# Designing an antibody Fv against succinate dehydrogenase assembly factor 2

The target is succinate dehydrogenase assembly factor 2 from Succinimonas, possibly a single domain of it: MITAGRLDSLRWQSRRGMKEIDLMLEPFVNRHIPELPDETVALYEKLLMCSDLELVRYLLRNVVPGDPELREIVELVISCHRKDFPDSAQGLE

The starting Fv, numbered sequentially along its heavy (H:) and light (L:) chains: VH: QVQLQQPGAEVVKPGASVRLSCKASGYTFTDYIMNWVKQRPGQGLEWIGNILPSSGITNHNEKFKSKATLTADTSSSTAYMQLSSLTSDDSAVYYCARQIEGNRGMDYWGQGTTLTVSS VL: DVQMTQSPASLSVSVGETVTITCRASENILNRLAWYQQKQGKSPQLLVYAADNLEAGVPSRFSGSGSGTQYSLKINSLQSEDFGSYYCQHVDNSLSTFGSGTKLEIK

In silico complex, binder last:
């Protein structure tokens, strides 16, 4: 279970100032991270330390990360986004 | 009110290690990436690497990956950089600099520590 | 990974002139580009972030522009206090590269 302070830090770091990325990350951190186990939260912290160039490739261009831990969290972020926004016009703008 | 305090100077011998400090105040230390930057006399700026204090996750310029070790002590709001196996090429000013939200760049810088590697 | 090519390396100009400094990235950096001014013996100071946003307190004679791989810093009506070194920077969480710098000398 994530603490409130750790969650606030993750929310802060999830805002990249790029609309397409923010539409993926902000719903994930607000809706899903509070319910996820600590080991998955640690994977998300690792993802947040990627560059925005890497995040565009992984989240928007379907490039599969070489790192297995990044692969796991990227797949989860994309999966949660599709469940939350089933119309692609809403999810990837 | 944001301040990054660094010692002004350090003198060390070749082959030794040194740990440079950067004490943050006036903001929530754990929310911002801390960067380290090298500047040799009369030269440009080189990015060494960074750390997110909340997680301890680091990134390095490949050139400095074996030279610099980055840590943070969240209880004292202090970032550290340890430089190993010092040579005269390591003589430089070293800055810490806070990176702000939205990848806004480095908005607050320490005054720099002048490291001199000399017998 | 990302190479930053900054030009010119130096300029000698008069007060009142307009100066343009350019920075080219080896790949699209998504406007993750900052500009800094460094005066002799001082820490760098942020001028522009995200390519074209002026940092608070920076005079309006400074402006940034560009996108993709090509970025510029423009200084209109140069003042005597504007001399010093200027650096561009690709700044992203796991990637950061400074340009080689431009020394601006006032005649």
């Amino acid at each position: 279970m994530i603490t409130a302070g750790r969650l606030d830090s993750l929310r802060w770091q999830s805002r990249r100032g790029m609309k397409e990325i923010d539409l993926m990350l902000e719903p994930f951190v607000n809706r899903h991270i509070p319910e996820l186990p600590d080991e998955t939260v640690a994977l998300y912290e690792k993802l947040l330390m990627c560059s925005d160039l890497e995040l565009v490739r992984y989240l928007l261009r379907n490039v599969v990360p070489g790192d297995p831990e990044l692969r796991e969290i990227v797949e989860l972020v994309i999966s949660c986004h599709r469940k939350d926004f089933p119309d692609s016009a809403q999810g990837l703008e | 009110q944001v301040q990054l305090q660094q010692p002004g100077a350090e003198v060390v011998k070749p082959g030794a290690s040194v740990r440079l400090s950067c004490k943050a105040s006036g903001y929530t230390f754990t929310d911002y990436i801390m960067n380290w930057v090298k500047q040799r006399p009369g030269q440009g700026l080189e990015w060494i690497g960074n750390i997110l204090p909340s997680s301890g996750i680091t990134n390095h310029n490949e050139k400095f990956k074996s030279k610099a070790t980055l840590t943070a002590d969240t209880s004292s709001s202090t970032a550290y950089m340890q430089l190993s196996s010092l040579t005269s090429d390591d003589s430089a000013v070293y800055y810490c600099a806070r990176q702000i939200e939205g990848n806004r760049g480095m908005d607050y810088w320490g005054q720099g520590t002048t490291l001199t590697v000399s017998s | 990974d990302v190479q930053m090519t900054q030009s010119p390396a130096s300029l000698s100009v008069s007060v009142g002139e307009t100066v343009t400094i350019t920075c080219r990235a080896s790949e699209n950096i998504l406007n993750r580009l900052a500009w800094y001014q460094q005066k002799q013996g001082k820490s760098p100071q942020l001028l522009v972030y995200a390519a074209d946003n002026l940092e608070a307190g920076v005079p309006s004679r400074f402006s940034g522009s560009g996108s993709g791989t090509q970025y510029s810093l423009k200084i209109n009506s140069l003042q005597s206090e504007d001399f010093g070194s200027y650096y561009c920077q690709h700044v992203d969480n796991s990637l950061s590269t400074f340009g080689s710098g431009t020394k601006l000398e006032i005649k």

Every structure and binding effect described here is computed, not measured.

## 1. H:S55Q/L:L95I

What does H:S55Q/L:L95I do in CDR-H2 and CDR-L3? The mutant ranks far lower than its parent, the starting design. H:Ser55 only grazes the target's Glu45 and L:Leu95 has no lasting contact, yet the mutant yields no reliable pose. Those sparse contacts do not explain the drop.

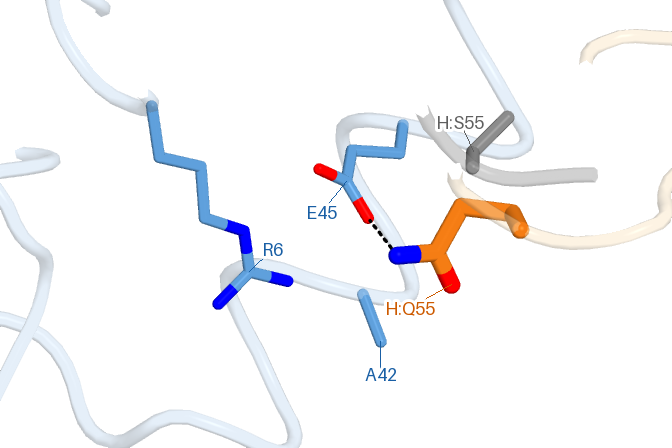
H:S55Q near target Arg6, Ala42 and Glu45, with the old side chain gray, the new one orange and target residues blue. Only one of the repeated predictions is pictured each time, with dashes for its possible hydrogen bonds; the text counts only contacts that most of the models share.

## 2. L:S94I

How does L:S94I fare in CDR-L3? It is computed to be strongly unfavorable. L:Ser94 rests on target Cys50 and hydrogen-bonds to Glu54 and the Ser51 backbone. Isoleucine is bulkier and lacks the hydroxyl, which may be why no dependable complex emerges.

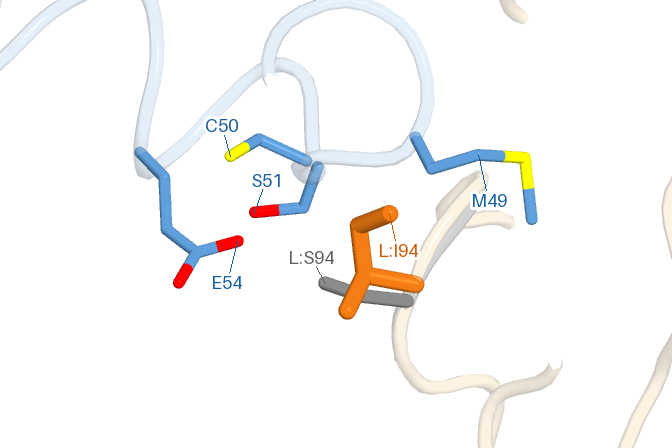
L:S94I, laid onto the parent's pose, with target Met49, Cys50, Ser51 and Glu54.

## 3. H:I57Y/L:R32Y

What about tyrosines in CDR-H2 and CDR-L1, H:I57Y/L:R32Y? The pair ranks far lower. H:Ile57 lies against target Glu45, Lys46 and Met49, while L:Arg32 forms a salt bridge with Asp52 and a hydrogen bond to the Arg16 backbone. The mutant's pose is uncertain, and either added bulk or lost charge could be responsible.

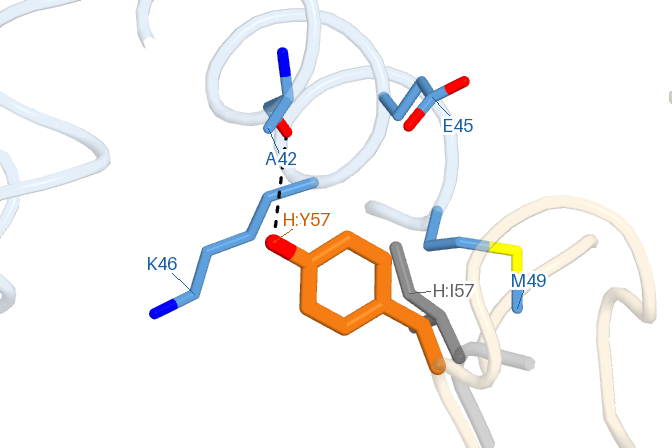
H:I57Y with target Ala42, Glu45, Lys46 and Met49.

## 4. L:N93G

What follows from L:N93G in CDR-L3? Predicted binding falls sharply. L:Asn93 hydrogen-bonds to the target's Leu48 backbone and leans on Met49. Glycine removes the side chain and may loosen the loop, and the mutant cannot be placed with confidence.

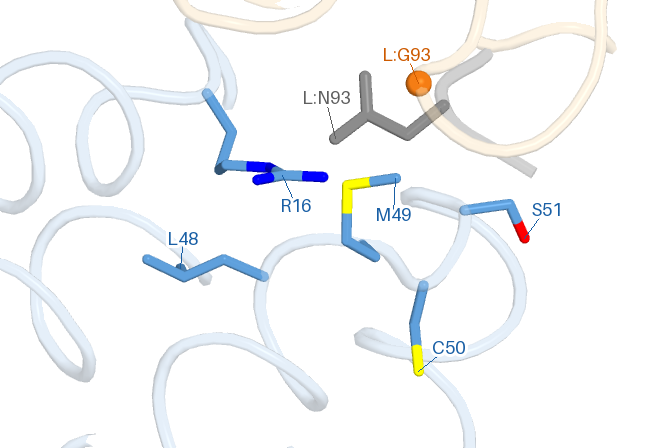
L:N93G with target Leu48, Met49, Cys50 and Ser51.

## 5. H:N50M/H:N59S

How does CDR-H2 respond to H:N50M/H:N59S? The mutant ranks well below the parent. Both asparagines merely brush target Met49, so their contacts say little about why a reliable pose is lost, or which substitution matters.

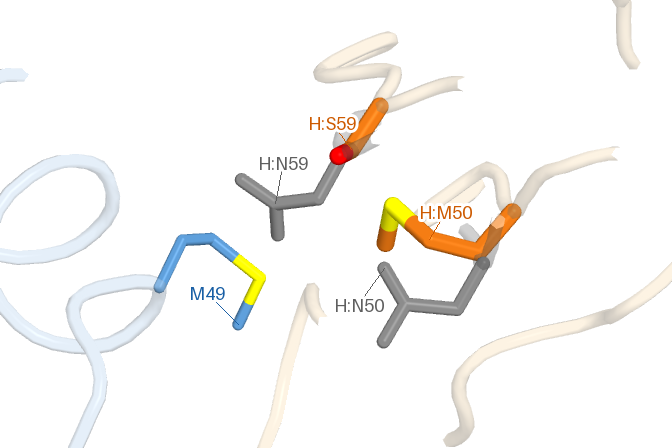
H:N50M/H:N59S beside target Met49.

## 6. H:L52F/L:L30F

What happens with H:L52F/L:L30F, in CDR-H2 and CDR-L1? The combination is computed to be very unfavorable. H:Leu52 fits against target Gln13 and Met49, and L:Leu30 against Met18 and Leu53. No convincing pose results, perhaps because at least one site cannot accommodate a rigid ring.

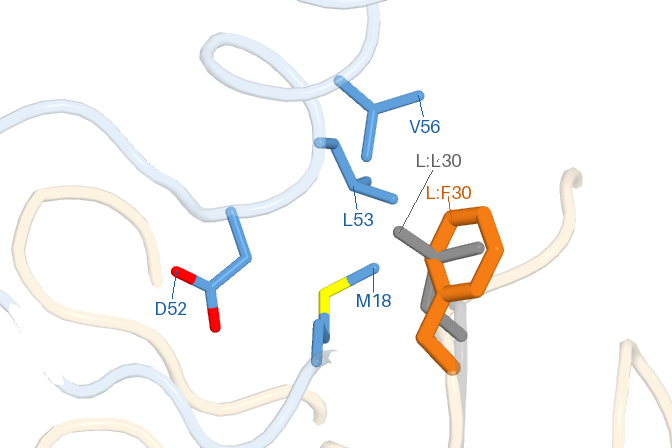
L:L30F with target Met18, Asp52, Leu53 and Val56.

## 7. H:G102Q

What does H:G102Q do in CDR-H3? The ranking is essentially unchanged. H:Gly102 skims the target loop from Arg15 to Gly17, whereas glutamine packs against Gln13 and Arg16. That gain may be offset by the hydrogen bonds that H:Asn103 and L:Asp92 lose to target Asp52. The parent stays.

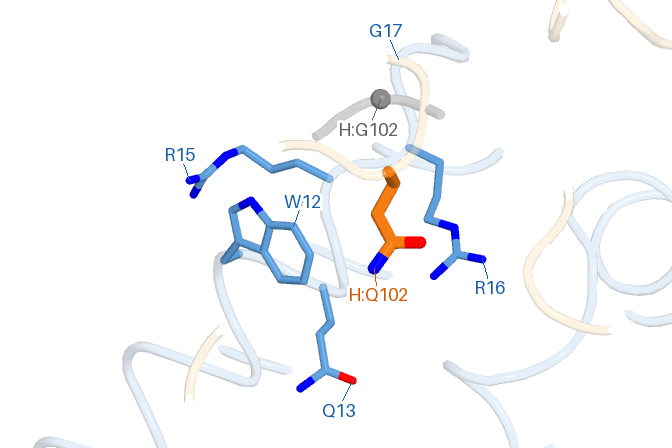
H:G102Q with target Trp12, Gln13, Arg15, Arg16 and Gly17.

## 8. H:G102P

And H:G102P, at the same position? This mutant ranks higher and becomes the parent. Proline also reaches target Gln13 and Arg16, and L:Asp92 no longer sits close to the like-charged Asp52. H:Asn103 loses its bond to Asp52, and L:Leu30 its contact with Met18. Since glutamine packs similarly and also eases the charge conflict, proline's advantage may come from stiffening the loop.

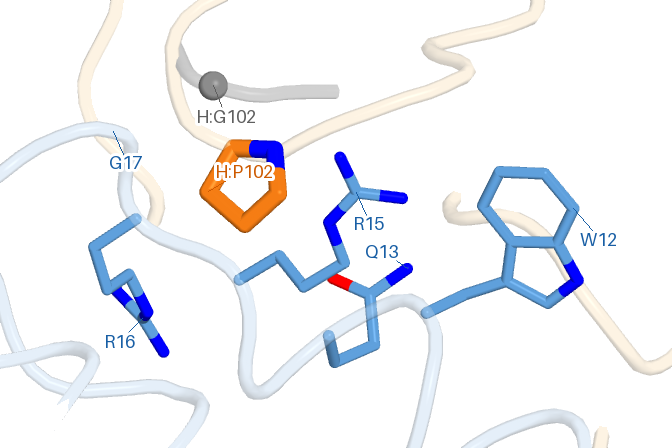
H:G102P with target Trp12, Gln13, Arg15, Arg16 and Gly17.

## 9. L:R32N

How does L:R32N fare in CDR-L1? It ranks far lower. L:Arg32 in this parent touches target Met18, bonds to the Arg16 backbone and pairs with Asp52. The shorter, neutral asparagine manages only a hydrogen bond to Asp52. L:Leu30 gains some packing, but CDR-H1 loses backbone bonds to target Ser9 and Gln13, suggesting a wider shift.

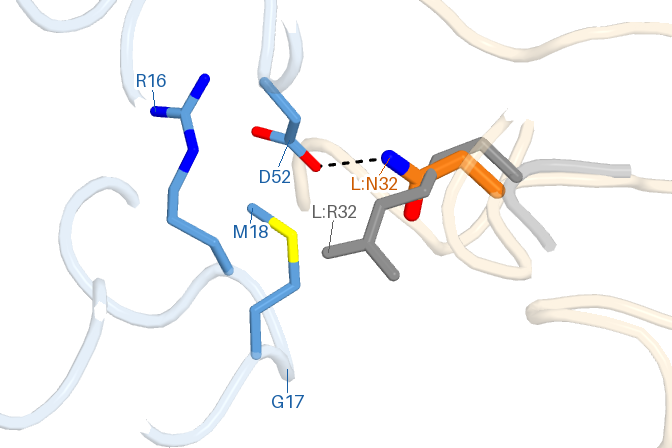
L:R32N with target Arg16, Gly17, Met18 and Asp52.

## 10. H:E101L

What comes of H:E101L in CDR-H3? The substitution is computed to be strongly unfavorable. Leucine packs against target Trp12 just as glutamate does, but H:Tyr32 leaves that ring, H:Ile33 leaves Gln13 and H:Ser54 loses its bond to Ser9. L:Asp92 also approaches Asp52 again. Glutamate may help position the surrounding loops.

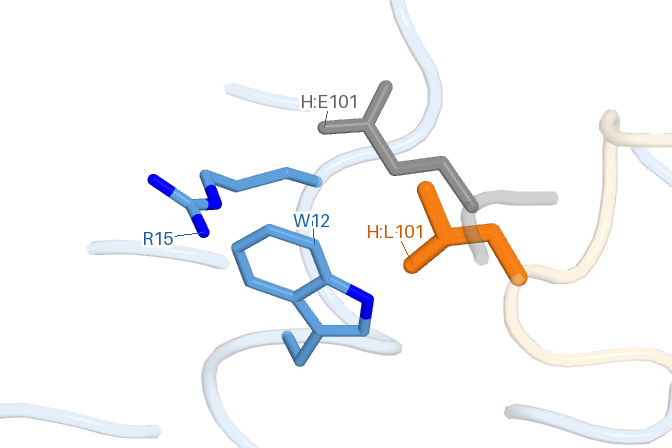
H:E101L with target Trp12 and Arg15.

## 11. L:R32K

What about L:R32K, which keeps the charge? It ranks about level with the parent, which is retained. Lysine preserves the bond to the target's Arg16 backbone and the Met18 contact, though it packs against Asp52 without a salt bridge. A long, positive side chain seems to matter more than that particular bridge.

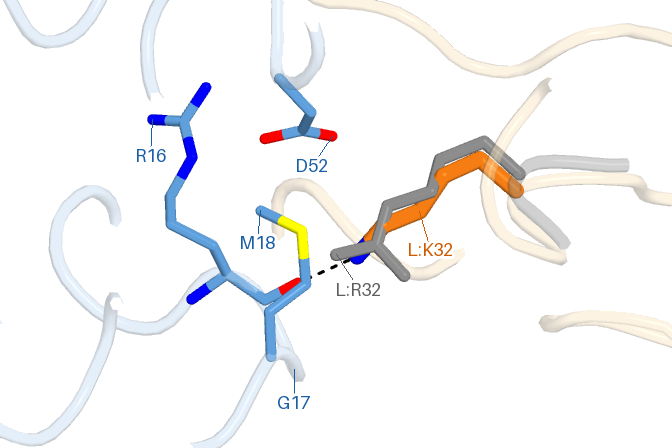
L:R32K with target Arg16, Gly17, Met18 and Asp52.

## 12. L:S94F

What does L:S94F do in CDR-L3? The mutant ranks much lower. L:Ser94 now simply rests against target Ser51, and phenylalanine, like isoleucine, leaves no trustworthy pose. Both results suggest a tight, polar site unsuited to large hydrophobic groups.

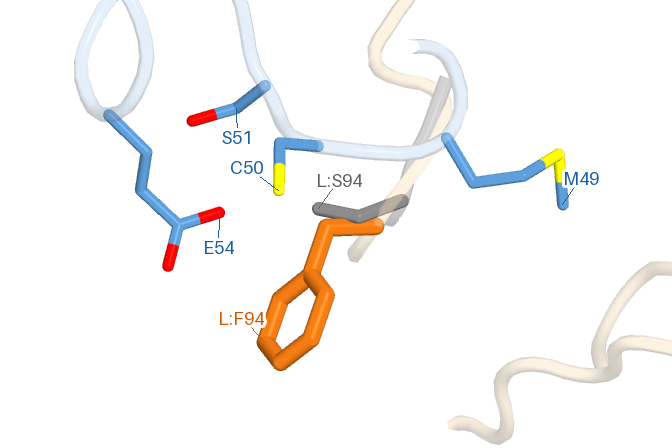
L:S94F with target Met49, Cys50, Ser51 and Glu54.

## 13. H:N59Y/H:P102N

How does H:N59Y/H:P102N fare across CDR-H2 and CDR-H3? It is computed to be highly unfavorable. In the parent, H:Asn59 hydrogen-bonds to the target's Met49 backbone and H:Pro102 sits against Gln13 and Arg16. The mutant has no reliable pose, and the two effects cannot be separated.

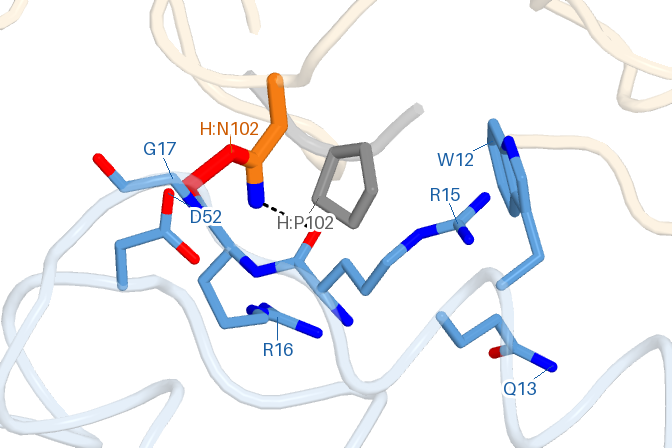
H:P102N with target Trp12, Gln13, Arg16 and Asp52.

## 14. H:D31S

What follows from H:D31S in CDR-H1? It is computed to be favorable and is carried forward. Serine trades aspartate's contact with target Trp12 for one with Ser9, keeping the backbone hydrogen bond to Gln13. Removing a negative charge near the target's Asp8 is a plausible source of the gain.

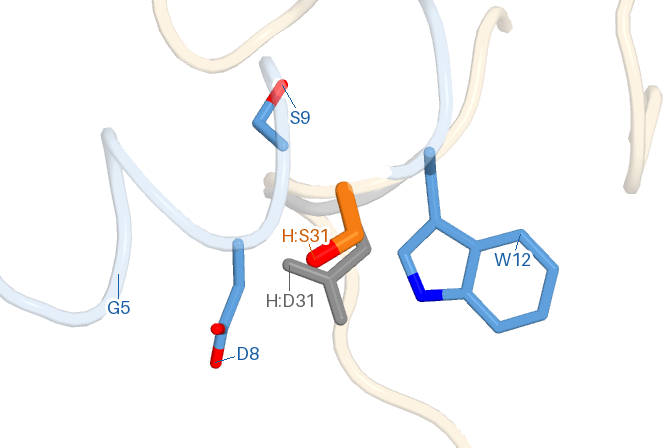
H:D31S with target Gly5, Asp8, Ser9 and Trp12.

## 15. H:E101L

How does H:E101L behave in the parent carrying H:Ser31? Once more it ranks far lower. Leucine still meets target Trp12, but H:Tyr32 again loses that contact, H:Ser31 loses its bond to Gln13, and L:Asp92 nears Asp52. The repeated pattern supports an indirect role for glutamate.

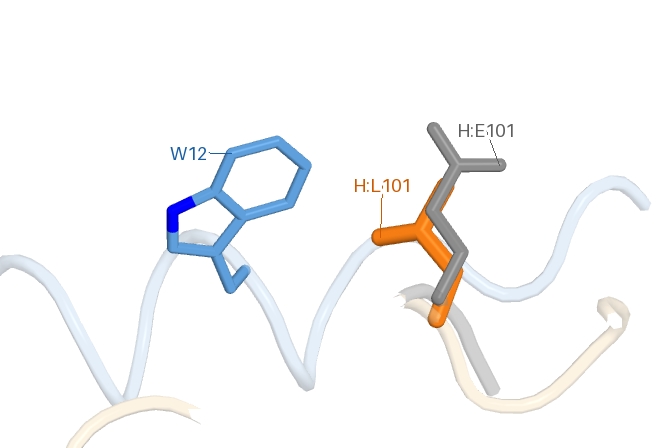
H:E101L beside target Trp12.

## 16. L:R32N

And L:R32N in this parent? It ranks lower, though less severely than before. Asparagine again exchanges arginine's three contacts for one hydrogen bond to target Asp52. New contacts, including H:Ser31 with target Ser9 and H:Leu52 with Glu45, may soften the loss.

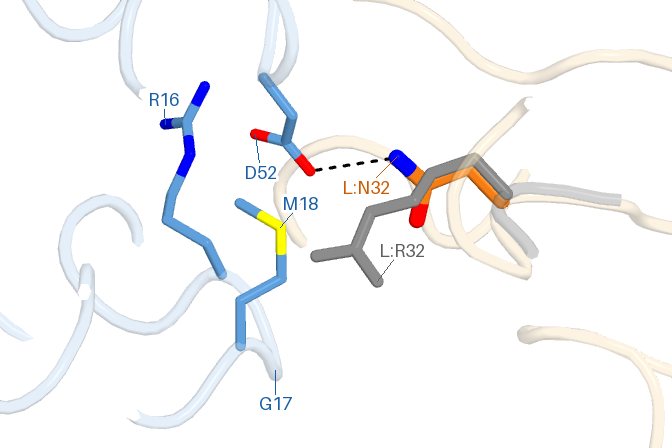
L:R32N with target Arg16, Gly17, Met18 and Asp52.

## 17. H:E101L/H:N103P

What happens in CDR-H3 with H:E101L/H:N103P? Predicted binding drops steeply. Leucine moves from target Trp12 to Gln13, and proline gives up asparagine's faint contact with Arg16 and Gly17. H:Tyr32 again leaves Trp12, and bonds to Gln13 and Met49 disappear. H:E101L is already costly alone, so proline's share is unclear.

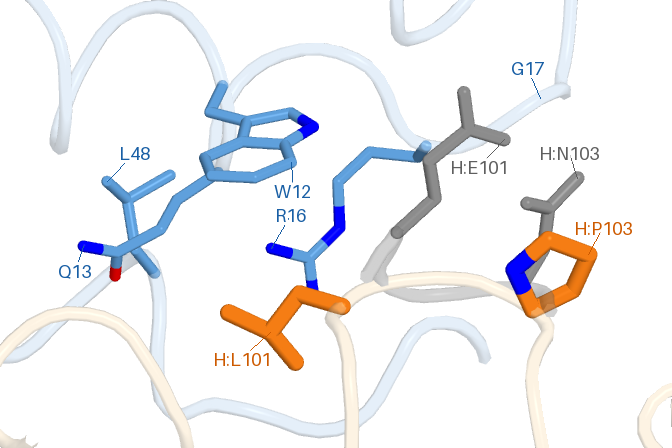
H:E101L/H:N103P with target Trp12, Gln13, Arg16 and Gly17.

## 18. H:S31R/H:S55G

What does H:S31R/H:S55G do in CDR-H1 and CDR-H2? The pair ranks higher and is kept. H:Arg31 forms a salt bridge with target Asp8, lies against Trp12 and retains the backbone bond to Gln13. H:Gly55 replaces serine's packing on target Glu45 with a backbone hydrogen bond, and H:Leu52 also reaches Glu45. Both changes look chemically sensible, but neither is tested alone.

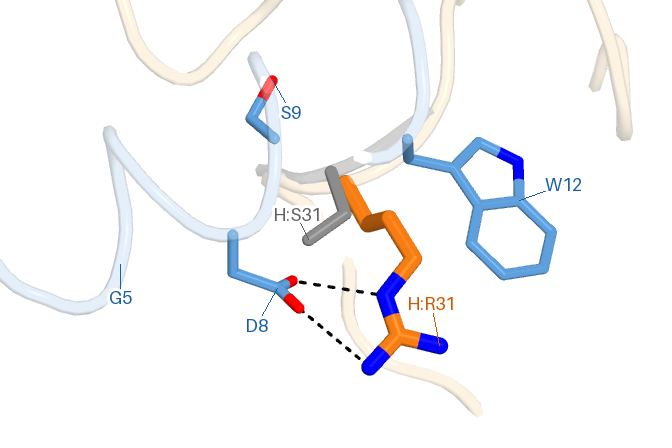
H:S31R with target Gly5, Asp8, Ser9 and Trp12.

## What the predictions favor

The best design, H:D31R/H:S55G/H:G102P relative to the start, ranks far higher than the starting Fv and has a confidently modelled interface.

Its sequence: VH: QVQLQQPGAEVVKPGASVRLSCKASGYTFTRYIMNWVKQRPGQGLEWIGNILPSGGITNHNEKFKSKATLTADTSSSTAYMQLSSLTSDDSAVYYCARQIEPNRGMDYWGQGTTLTVSS VL: DVQMTQSPASLSVSVGETVTITCRASENILNRLAWYQQKQGKSPQLLVYAADNLEAGVPSRFSGSGSGTQYSLKINSLQSEDFGSYYCQHVDNSLSTFGSGTKLEIK

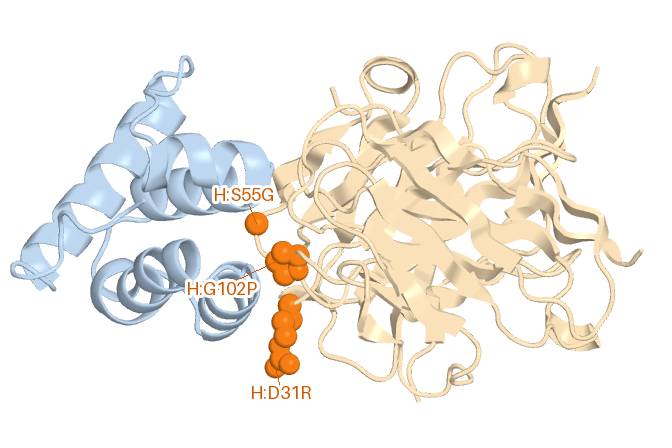
The final complex, with the target pale blue, the binder pale orange and side chains that differ from the start as orange spheres.

Along the target helix bearing Asp8, Trp12 and Gln13, the predictions favor serine over aspartate at H:31, and arginine there when paired with H:Gly55. They favor keeping H:Glu101 alongside H:Tyr32 at Trp12, with a rigid H:Pro102 against Gln13 and Arg16.

Around target Met49, the best model retains aliphatic H:Ile33, H:Leu52 and H:Ile57, with H:Asn59 and L:Asn93 bonding to the target backbone. L:32 is best served by a long, positive side chain spanning target Arg16, Met18 and Asp52, and L:94 by the small, polar serine beside Ser51.

The substitutions to avoid, by these predictions, are leucine at H:101, asparagine at L:32, glycine at L:93 and large hydrophobic residues at L:94. Every mutant that adds an aromatic ring also ranks far lower, although only L:S94F tests one in isolation.